# Side-Chain Substitutions in a Minibinder Against a Betaproteobacterial Toxin

The target is a toxin from Betaproteobacteria, possibly a single domain of it.

Target sequence: MLRIRFTNSAEADLLELWLTIAEENLVAADESLDSIQSTVSLLATQPEMGRARPELANGLRCFPTRTSYIIFYMLDKDGLLVVRMLHHARDIDADYFS

Starting binder sequence: NRELEEAEKILRVLKKALKRPGQDENRLQFIISLILHYMPQEEEQSDPFEEVIEAKDDKKLSGIELLKLVIEALEKVIEKRKKAQ

A model of the two together, with the target as the first chain:
Amino acid sequence: MLRIRFTNSAEADLLELWLTIAEENLVAADESLDSIQSTVSLLATQPEMGRARPELANGLRCFPTRTSYIIFYMLDKDGLLVVRMLHHARDIDADYFS
Amino acid sequence: NRELEEAEKILRVLKKALKRPGQDENRLQFIISLILHYMPQEEEQSDPFEEVIEAKDDKKLSGIELLKLVIEALEKVIEKRKKAQ
Repeated sequence: MLRIRFTNSAEADLLELWLTIAEENLVAADESLDSIQSTVSLLATQPEMGRARPELANGLRCFPTRTSYIIFYMLDKDGLLVVRMLHHARDIDADYFS
Repeated sequence: NRELEEAEKILRVLKKALKRPGQDENRLQFIISLILHYMPQEEEQSDPFEEVIEAKDDKKLSGIELLKLVIEALEKVIEKRKKAQ
């Protein structure tokens, strides 16, 4: 199982995700957090599951969660690095990964 | 003032979370760590979030006790920011 790390941007995305859902339903927000944590753990065991997105950033992969959010991650010598967590409805371009 | 609006949103949500019974300790600790990492640090000697960070690192307080400290720190920061406007 690869070591899991989050960038500062990914941590900010995760907090914003939780806050947005929690304003309406705290239980749903907590369940979304748990689902995302489970998905990241799965990716740490099978990191090739995500779709390569080289047009957005070199080495970038993405994997949809059961929520409305997509996990964006990279692999490096230290393991799995989660770089962003973005809502699927967003117009996602390379600027999110600079 | 986007920073003030975010702090007020966080405060609103945390007060609601404080009132909910049966909170998961590990999840509370995780959310608190995200907030402490996300919030910009004050340059003043008595940064209200510094005390919360120290208390969390000591592992003496429960997630609920830490949540109350985060709420108090947020209230101080929001009040200071409103006066500076």

Every structure and binding effect described here is a computational prediction, not a laboratory measurement.

## Step 1: F30N

F30 sits on the binder's second helix, where its aromatic ring packs against the target's L14 and L33. The substitution replaces it with asparagine, which is smaller and polar.

Predicted binding is essentially unchanged, so the parent sequence keeps F30. N30 makes only slight contact with the target's Q37 and loses the packing on both leucines. The contacts do not show why this loss costs so little; perhaps the ring contributes little here on its own.

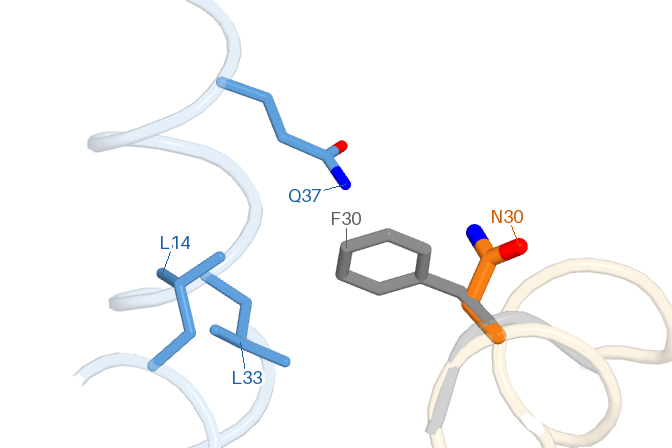
F30N, with the old side chain in gray, the new one in orange and the target's L14, L33 and Q37 in blue. Only one of the repeated predictions is pictured each time, with dashes for its possible hydrogen bonds; the text goes by what most predictions agree on, which may be fewer bonds.

## Step 2: K16N/L34K

K16, on the binder's first helix, uses its side chain to hydrogen-bond to the backbone of the target's A22 and E23, and it also packs on L26. L34, on the second helix, packs on the target's E11, L14 and L15. Here K16 becomes asparagine and L34 becomes lysine.

The double variant is predicted to bind more weakly, and neither substitution is kept. N16 has no lasting contact with the target. K34 forms a salt bridge with the target's E11 and still packs on L15, but loses L14. A likely reason is that a charged side chain suits the leucines poorly, though the pair does not reveal which substitution does the harm.

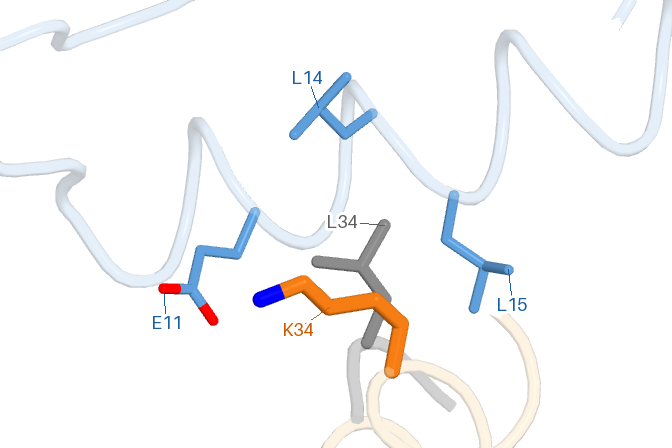
L34K, beside the target's E11, L14 and L15.

## Step 3: F30M/I31A

This step alters two neighbors on the binder's second helix. F30 packs on the target's L14 and L33, and I31 packs on W18 and L33. Methionine replaces the first and the much smaller alanine replaces the second.

Predicted affinity decreases sharply, and the parent sequence stands. The model gives no reliable placement of this variant on the target, so its new contacts cannot be read. Since losing the ring at position 30 made no difference in step 1, the lost bulk at position 31 is a reasonable suspect, but the two changes were not separated.

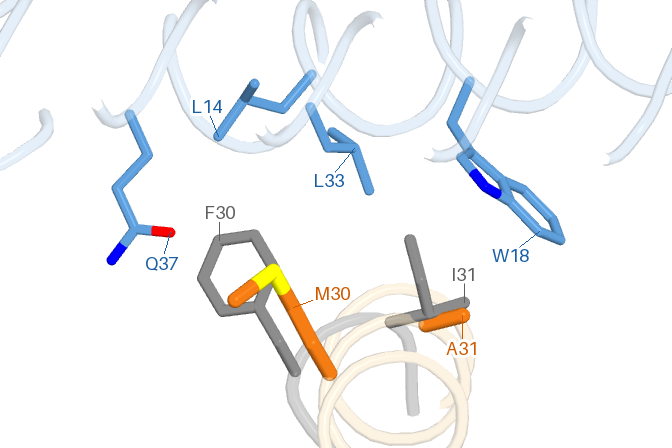
F30M/I31A, beside the target's L14, W18, L33 and Q37.

## Step 4: A17V

A17 lies on the binder's first helix and packs its small methyl group on the target's L26. Valine is still nonpolar but larger.

The variant is predicted to bind more tightly, and V17 is carried forward in the new parent sequence. V17 keeps its contact with L26 and also reaches the target's W18. The likely reason is simple: more nonpolar surface is buried against nonpolar neighbors.

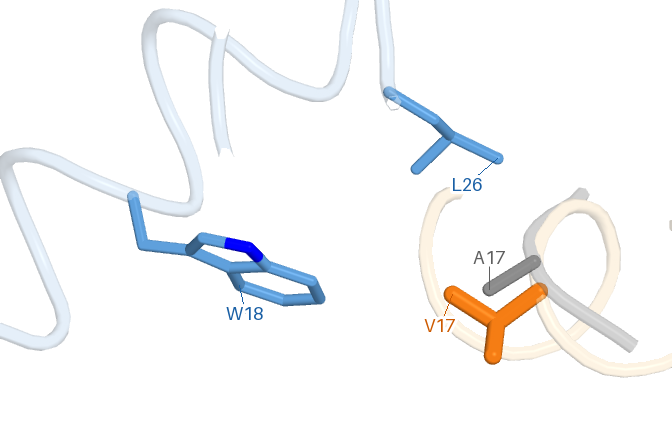
A17V, beside the target's W18 and L26.

## Step 5: K9R/H37R

In the current parent sequence, K9 on the first helix packs on the target's E23, while H37 on the second helix hydrogen-bonds to N8. Both become arginine.

Predicted binding is improved, and both arginines are carried forward together. R9 forms salt bridges with the target's E16 and E23 and packs on L19 and E23. R37 keeps the hydrogen bond to N8 and adds a salt bridge with E11. Positive charge facing these acidic residues probably accounts for the gain, although the share due to each arginine is unknown.

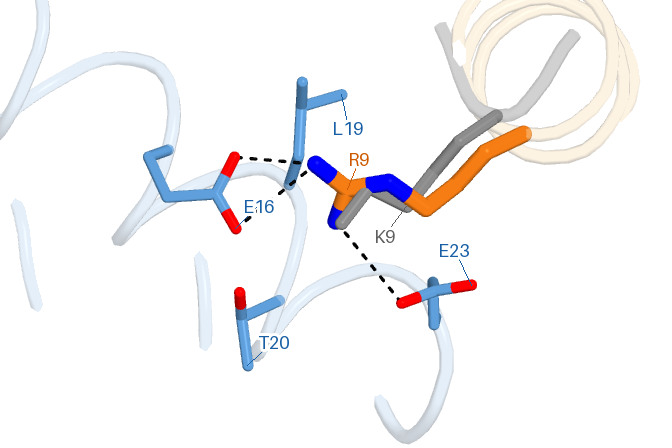
K9R, beside the target's E16, L19, T20 and E23.

## Step 6: I31L/I35M

Two isoleucines on the binder's second helix are exchanged for other nonpolar residues. I31 packs on the target's W18, and I35 packs on L15.

Predicted affinity stays about the same, so the parent sequence keeps both isoleucines. L31 still packs on W18 and adds L33, while M35 stays on L15. Elsewhere, the binder's R9 loses its packing on L19 and L34 loses its packing on L14. The new side chains resemble the old in size and polarity, which fits the small effect.

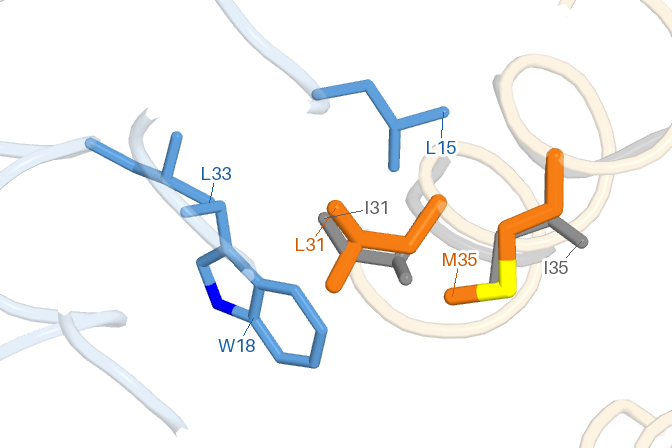
I31L/I35M, beside the target's L15, W18 and L33.

## Step 7: R27M

R27, near the start of the binder's second helix, packs on the target's D30 and L33 and forms salt bridges with D30 and D34. Methionine is also long and flexible, but carries no charge.

The variant is predicted to bind more weakly, and R27 is retained. M27 still packs on D30 and L33, but both salt bridges are gone. With the packing preserved, the missing positive charge is the likeliest cause.

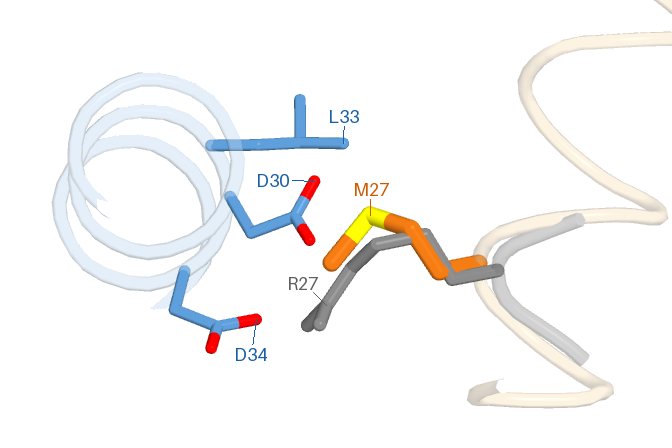
R27M, beside the target's D30, L33 and D34.

## Step 8: L18A

L18 is on the binder's first helix but has no lasting contact with the target. Alanine shortens it.

Predicted binding is unchanged, and L18 stays. A18 does not touch the target either, and the only other difference is that the binder's R20 now packs on L26. A position that does not meet the target would be expected to have little direct influence on binding.

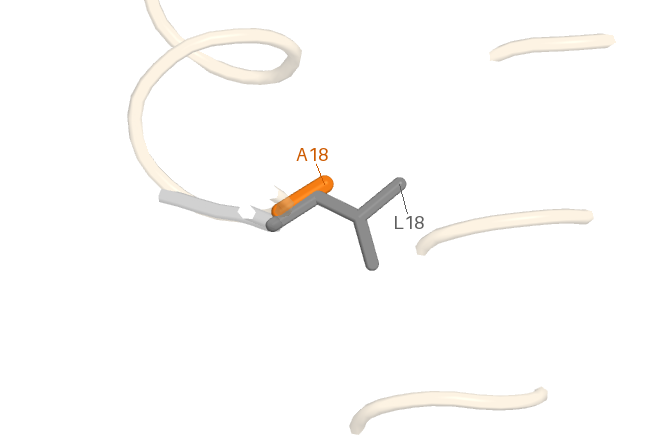
L18A, with no target residue close enough to be drawn.

## Step 9: K16A/Q23Y

K16 hydrogen-bonds through its side chain to the backbone of the target's E23 and packs on L26. Q23, in the loop between the binder's helices, has no lasting contact. The substitutions place alanine at 16 and tyrosine at 23.

Overall, predicted affinity hardly moves, and the parent sequence is kept. A16 only grazes L26, whereas Y23 packs on the target's L26 and D30 and hydrogen-bonds to D30. At the same time, the binder's R20 loses its salt bridge with D30. These gains and losses may offset one another.

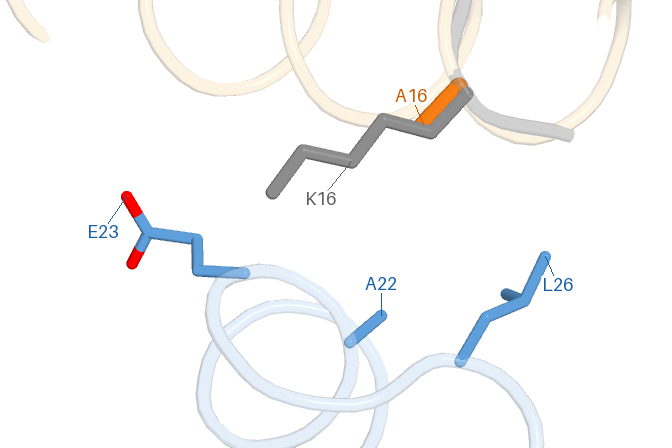
K16A, beside the target's A22, E23 and L26.

## Step 10: I10S/P40I

I10, on the first helix, packs on the target's L19. P40, in the loop after the second helix, does not touch the target. Serine replaces the isoleucine and isoleucine replaces the proline.

The outcome is about level with the parent sequence, which remains in place. S10 has only marginal contact with L19, and I40 has none with the target. The binder's R9 exchanges its salt bridge with E23 for a hydrogen bond to T20. The contacts give no clear reason why losing the packing from I10 goes unpunished.

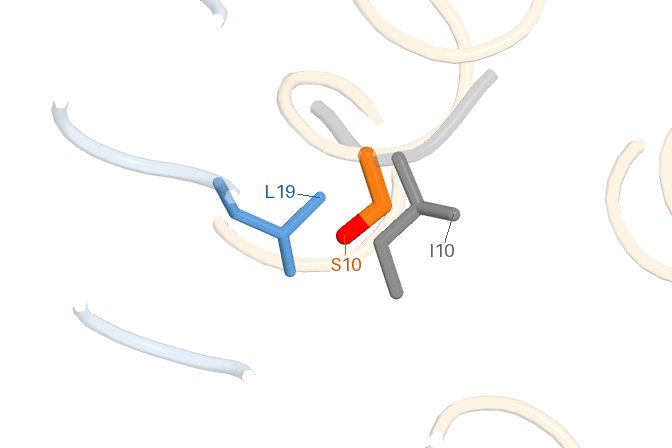
I10S, beside the target's L19.

## Step 11: I10S/Y38V

The same serine is now paired with a change on the second helix. I10 packs on the target's L19. Y38 hydrogen-bonds to N8 and E11 and packs on N8, E11 and A12; valine replaces it.

This pair is predicted to bind more tightly, and S10 and V38 both enter the parent sequence. S10 packs on L19, while V38 packs on the target's E11, A12 and L15. The binder's R9 loses its salt bridge with E23. A compact nonpolar side chain probably suits A12 and L15, but the pair does not isolate the effect of V38 from that of S10.

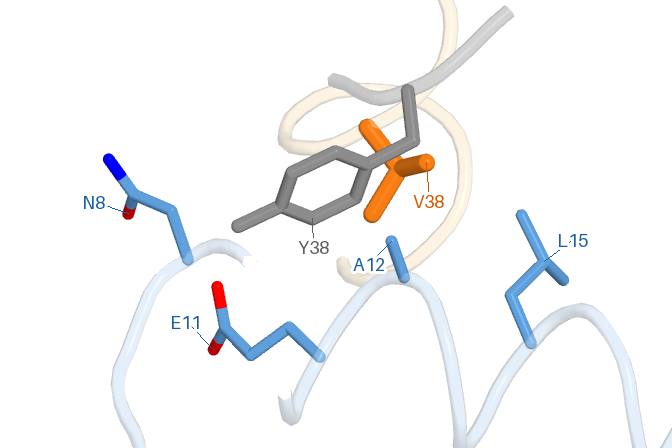
Y38V, beside the target's N8, E11, A12 and L15.

## Step 12: K16A/E43M

K16 still hydrogen-bonds through its side chain to the backbone of the target's E23. E43, in a loop, is away from the target. They become alanine and methionine.

Predicted binding is effectively unchanged, so neither substitution is adopted. A16 has slight contact with L26, and M43 has none with the target. As in step 9, alanine at 16 appears in a pair that does no predicted harm, which suggests that the lysine's hydrogen bond adds little.

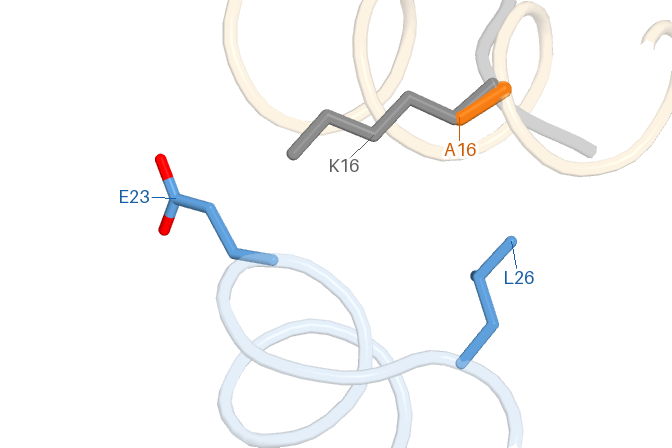
K16A, beside the target's E23 and L26.

## Step 13: R9P/K16W

R9 forms a salt bridge with the target's E16 and packs on L19 and E23. K16 hydrogen-bonds to the backbone of E23. Proline and tryptophan take their places on the first helix.

Predicted affinity falls steeply, and the parent sequence stands. P9 has no lasting contact with the target. W16 packs on A22 and E23, but the binder's V13 and L14 both lose their packing on W18. Proline commonly disrupts helices and here also removes a positive charge, so it may be the main problem; the effect of W16 remains unresolved.

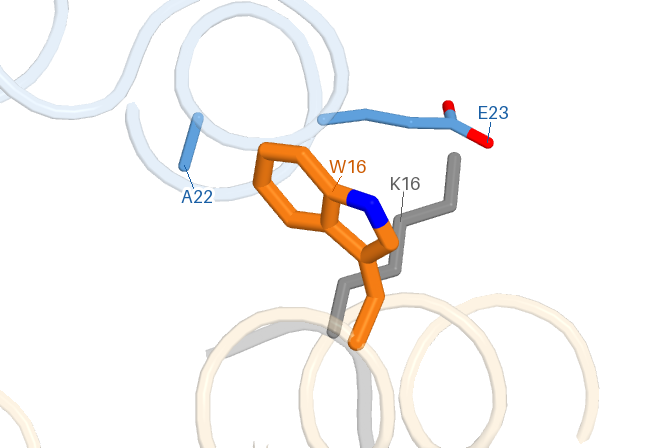
K16W, with the old binder laid onto the new pose, beside the target's A22 and E23.

## Step 14: V38K

V38 packs on the target's E11, A12 and L15. Lysine is longer and positively charged.

The variant is predicted to bind more weakly, so V38 is retained. K38 packs only on L15, and no salt bridge with the nearby E11 appears. The likely reason is that a charged side chain replaces a nonpolar one beside A12 and L15 without gaining a charge pairing in return.

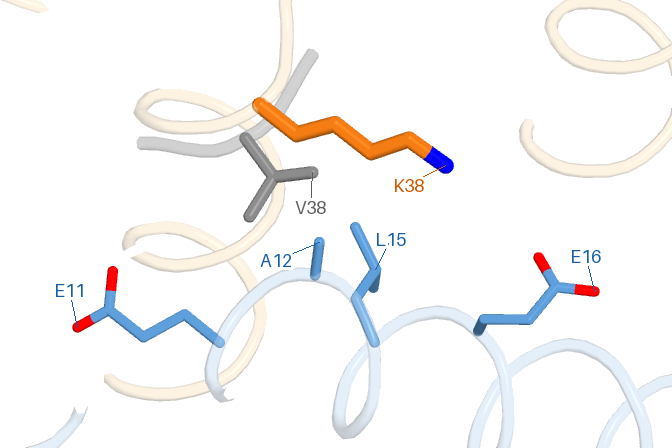
V38K, beside the target's E11, A12, L15 and E16.

## Step 15: R27P/L34M

R27 packs on the target's D30 and L33 and forms salt bridges with D30 and D34. L34 packs on E11, L14 and L15. Proline and methionine replace them on the second helix.

Predicted binding is greatly reduced, and both original residues stay. P27 has no lasting contact with the target, while M34 still packs on L14 and L15. Loss of the arginine's charge, already costly in step 7, probably contributes, and proline may also disturb the helix. Any separate effect of M34 is unknown.

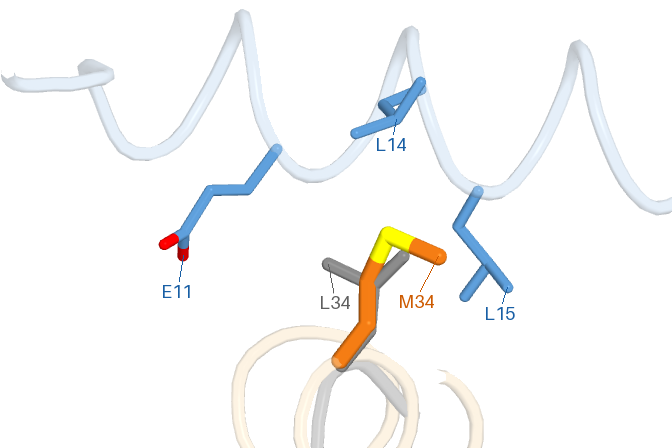
L34M, beside the target's E11, L14 and L15.

## Step 16: L14A/L34R

L14, on the first helix, packs on the target's W18, and L34, on the second, packs on E11, L14 and L15. Alanine and arginine replace them.

The double variant is predicted to bind far more weakly, and the parent sequence is unchanged. No dependable placement on the target emerges, so the new contacts cannot be described. Losing nonpolar bulk at 14 and placing charge at 34 are both plausible causes, but they cannot be separated.

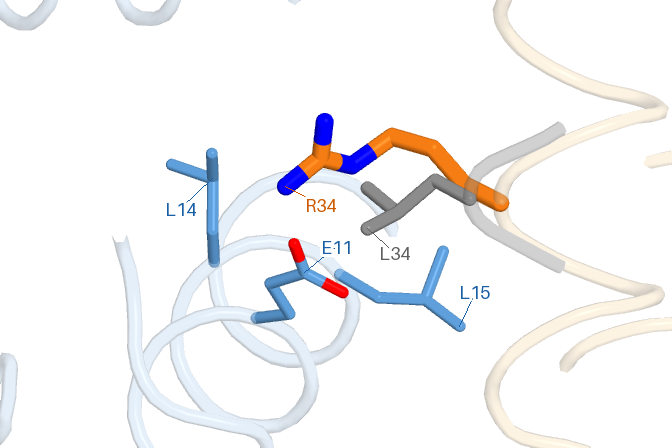
L34R, beside the target's E11, L14 and L15.

## The Final Design

The best design is the parent sequence from step 11, which carries K9R, I10S, A17V, H37R and Y38V. It is predicted to bind much more tightly than the starting binder.

Final binder sequence: NRELEEAERSLRVLKKVLKRPGQDENRLQFIISLILRVMPQEEEQSDPFEEVIEAKDDKKLSGIELLKLVIEALEKVIEKRKKAQ

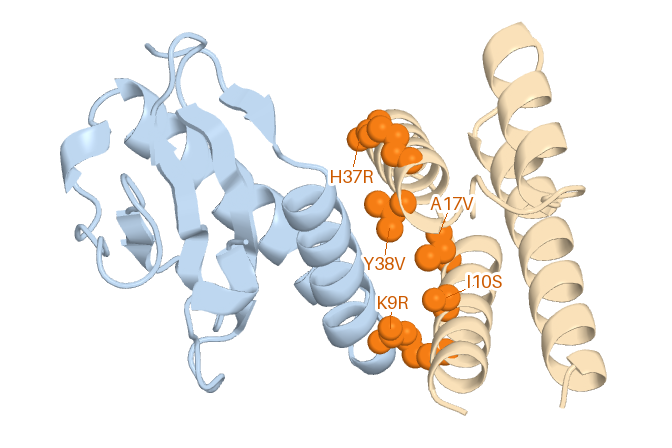
The whole final complex, with the target in pale blue, the binder in pale orange and the side chains that differ from the start as orange spheres.

## What This Target Wants from a Binder

The predictions favor two binder helices that set nonpolar side chains against the target's A12, L14, L15, W18, L19, L26 and L33, with positive charges facing its acidic residues.

For the nonpolar part, valine at binder position 17 is the clearest gain. Position 38 favors valine over lysine, and valine also did well in place of tyrosine, though alongside I10S. Leucine is the safest choice at 34: every pair that replaced it was predicted to be worse, but none tested it alone. Positions 31 and 35 tolerate similar nonpolar residues, while alanine at 31 or 14 remains a suspect rather than a proven fault.

For the charged part, arginine at 27 matters because of the target's D30 and D34; methionine there is predicted to weaken binding. Arginines at 9 and 37, facing E16, E23 and E11, are favored as a pair.

Other positions are more forgiving. Asparagine at 30 and alanine at 18 change little, and alanine at 16 appears only in pairs with little net effect. Serine at 10 is acceptable, but its own benefit is unproven.

What to avoid, then, is charge among the nonpolar contacts, the loss of positive charge at 27 and, more tentatively, proline within either helix.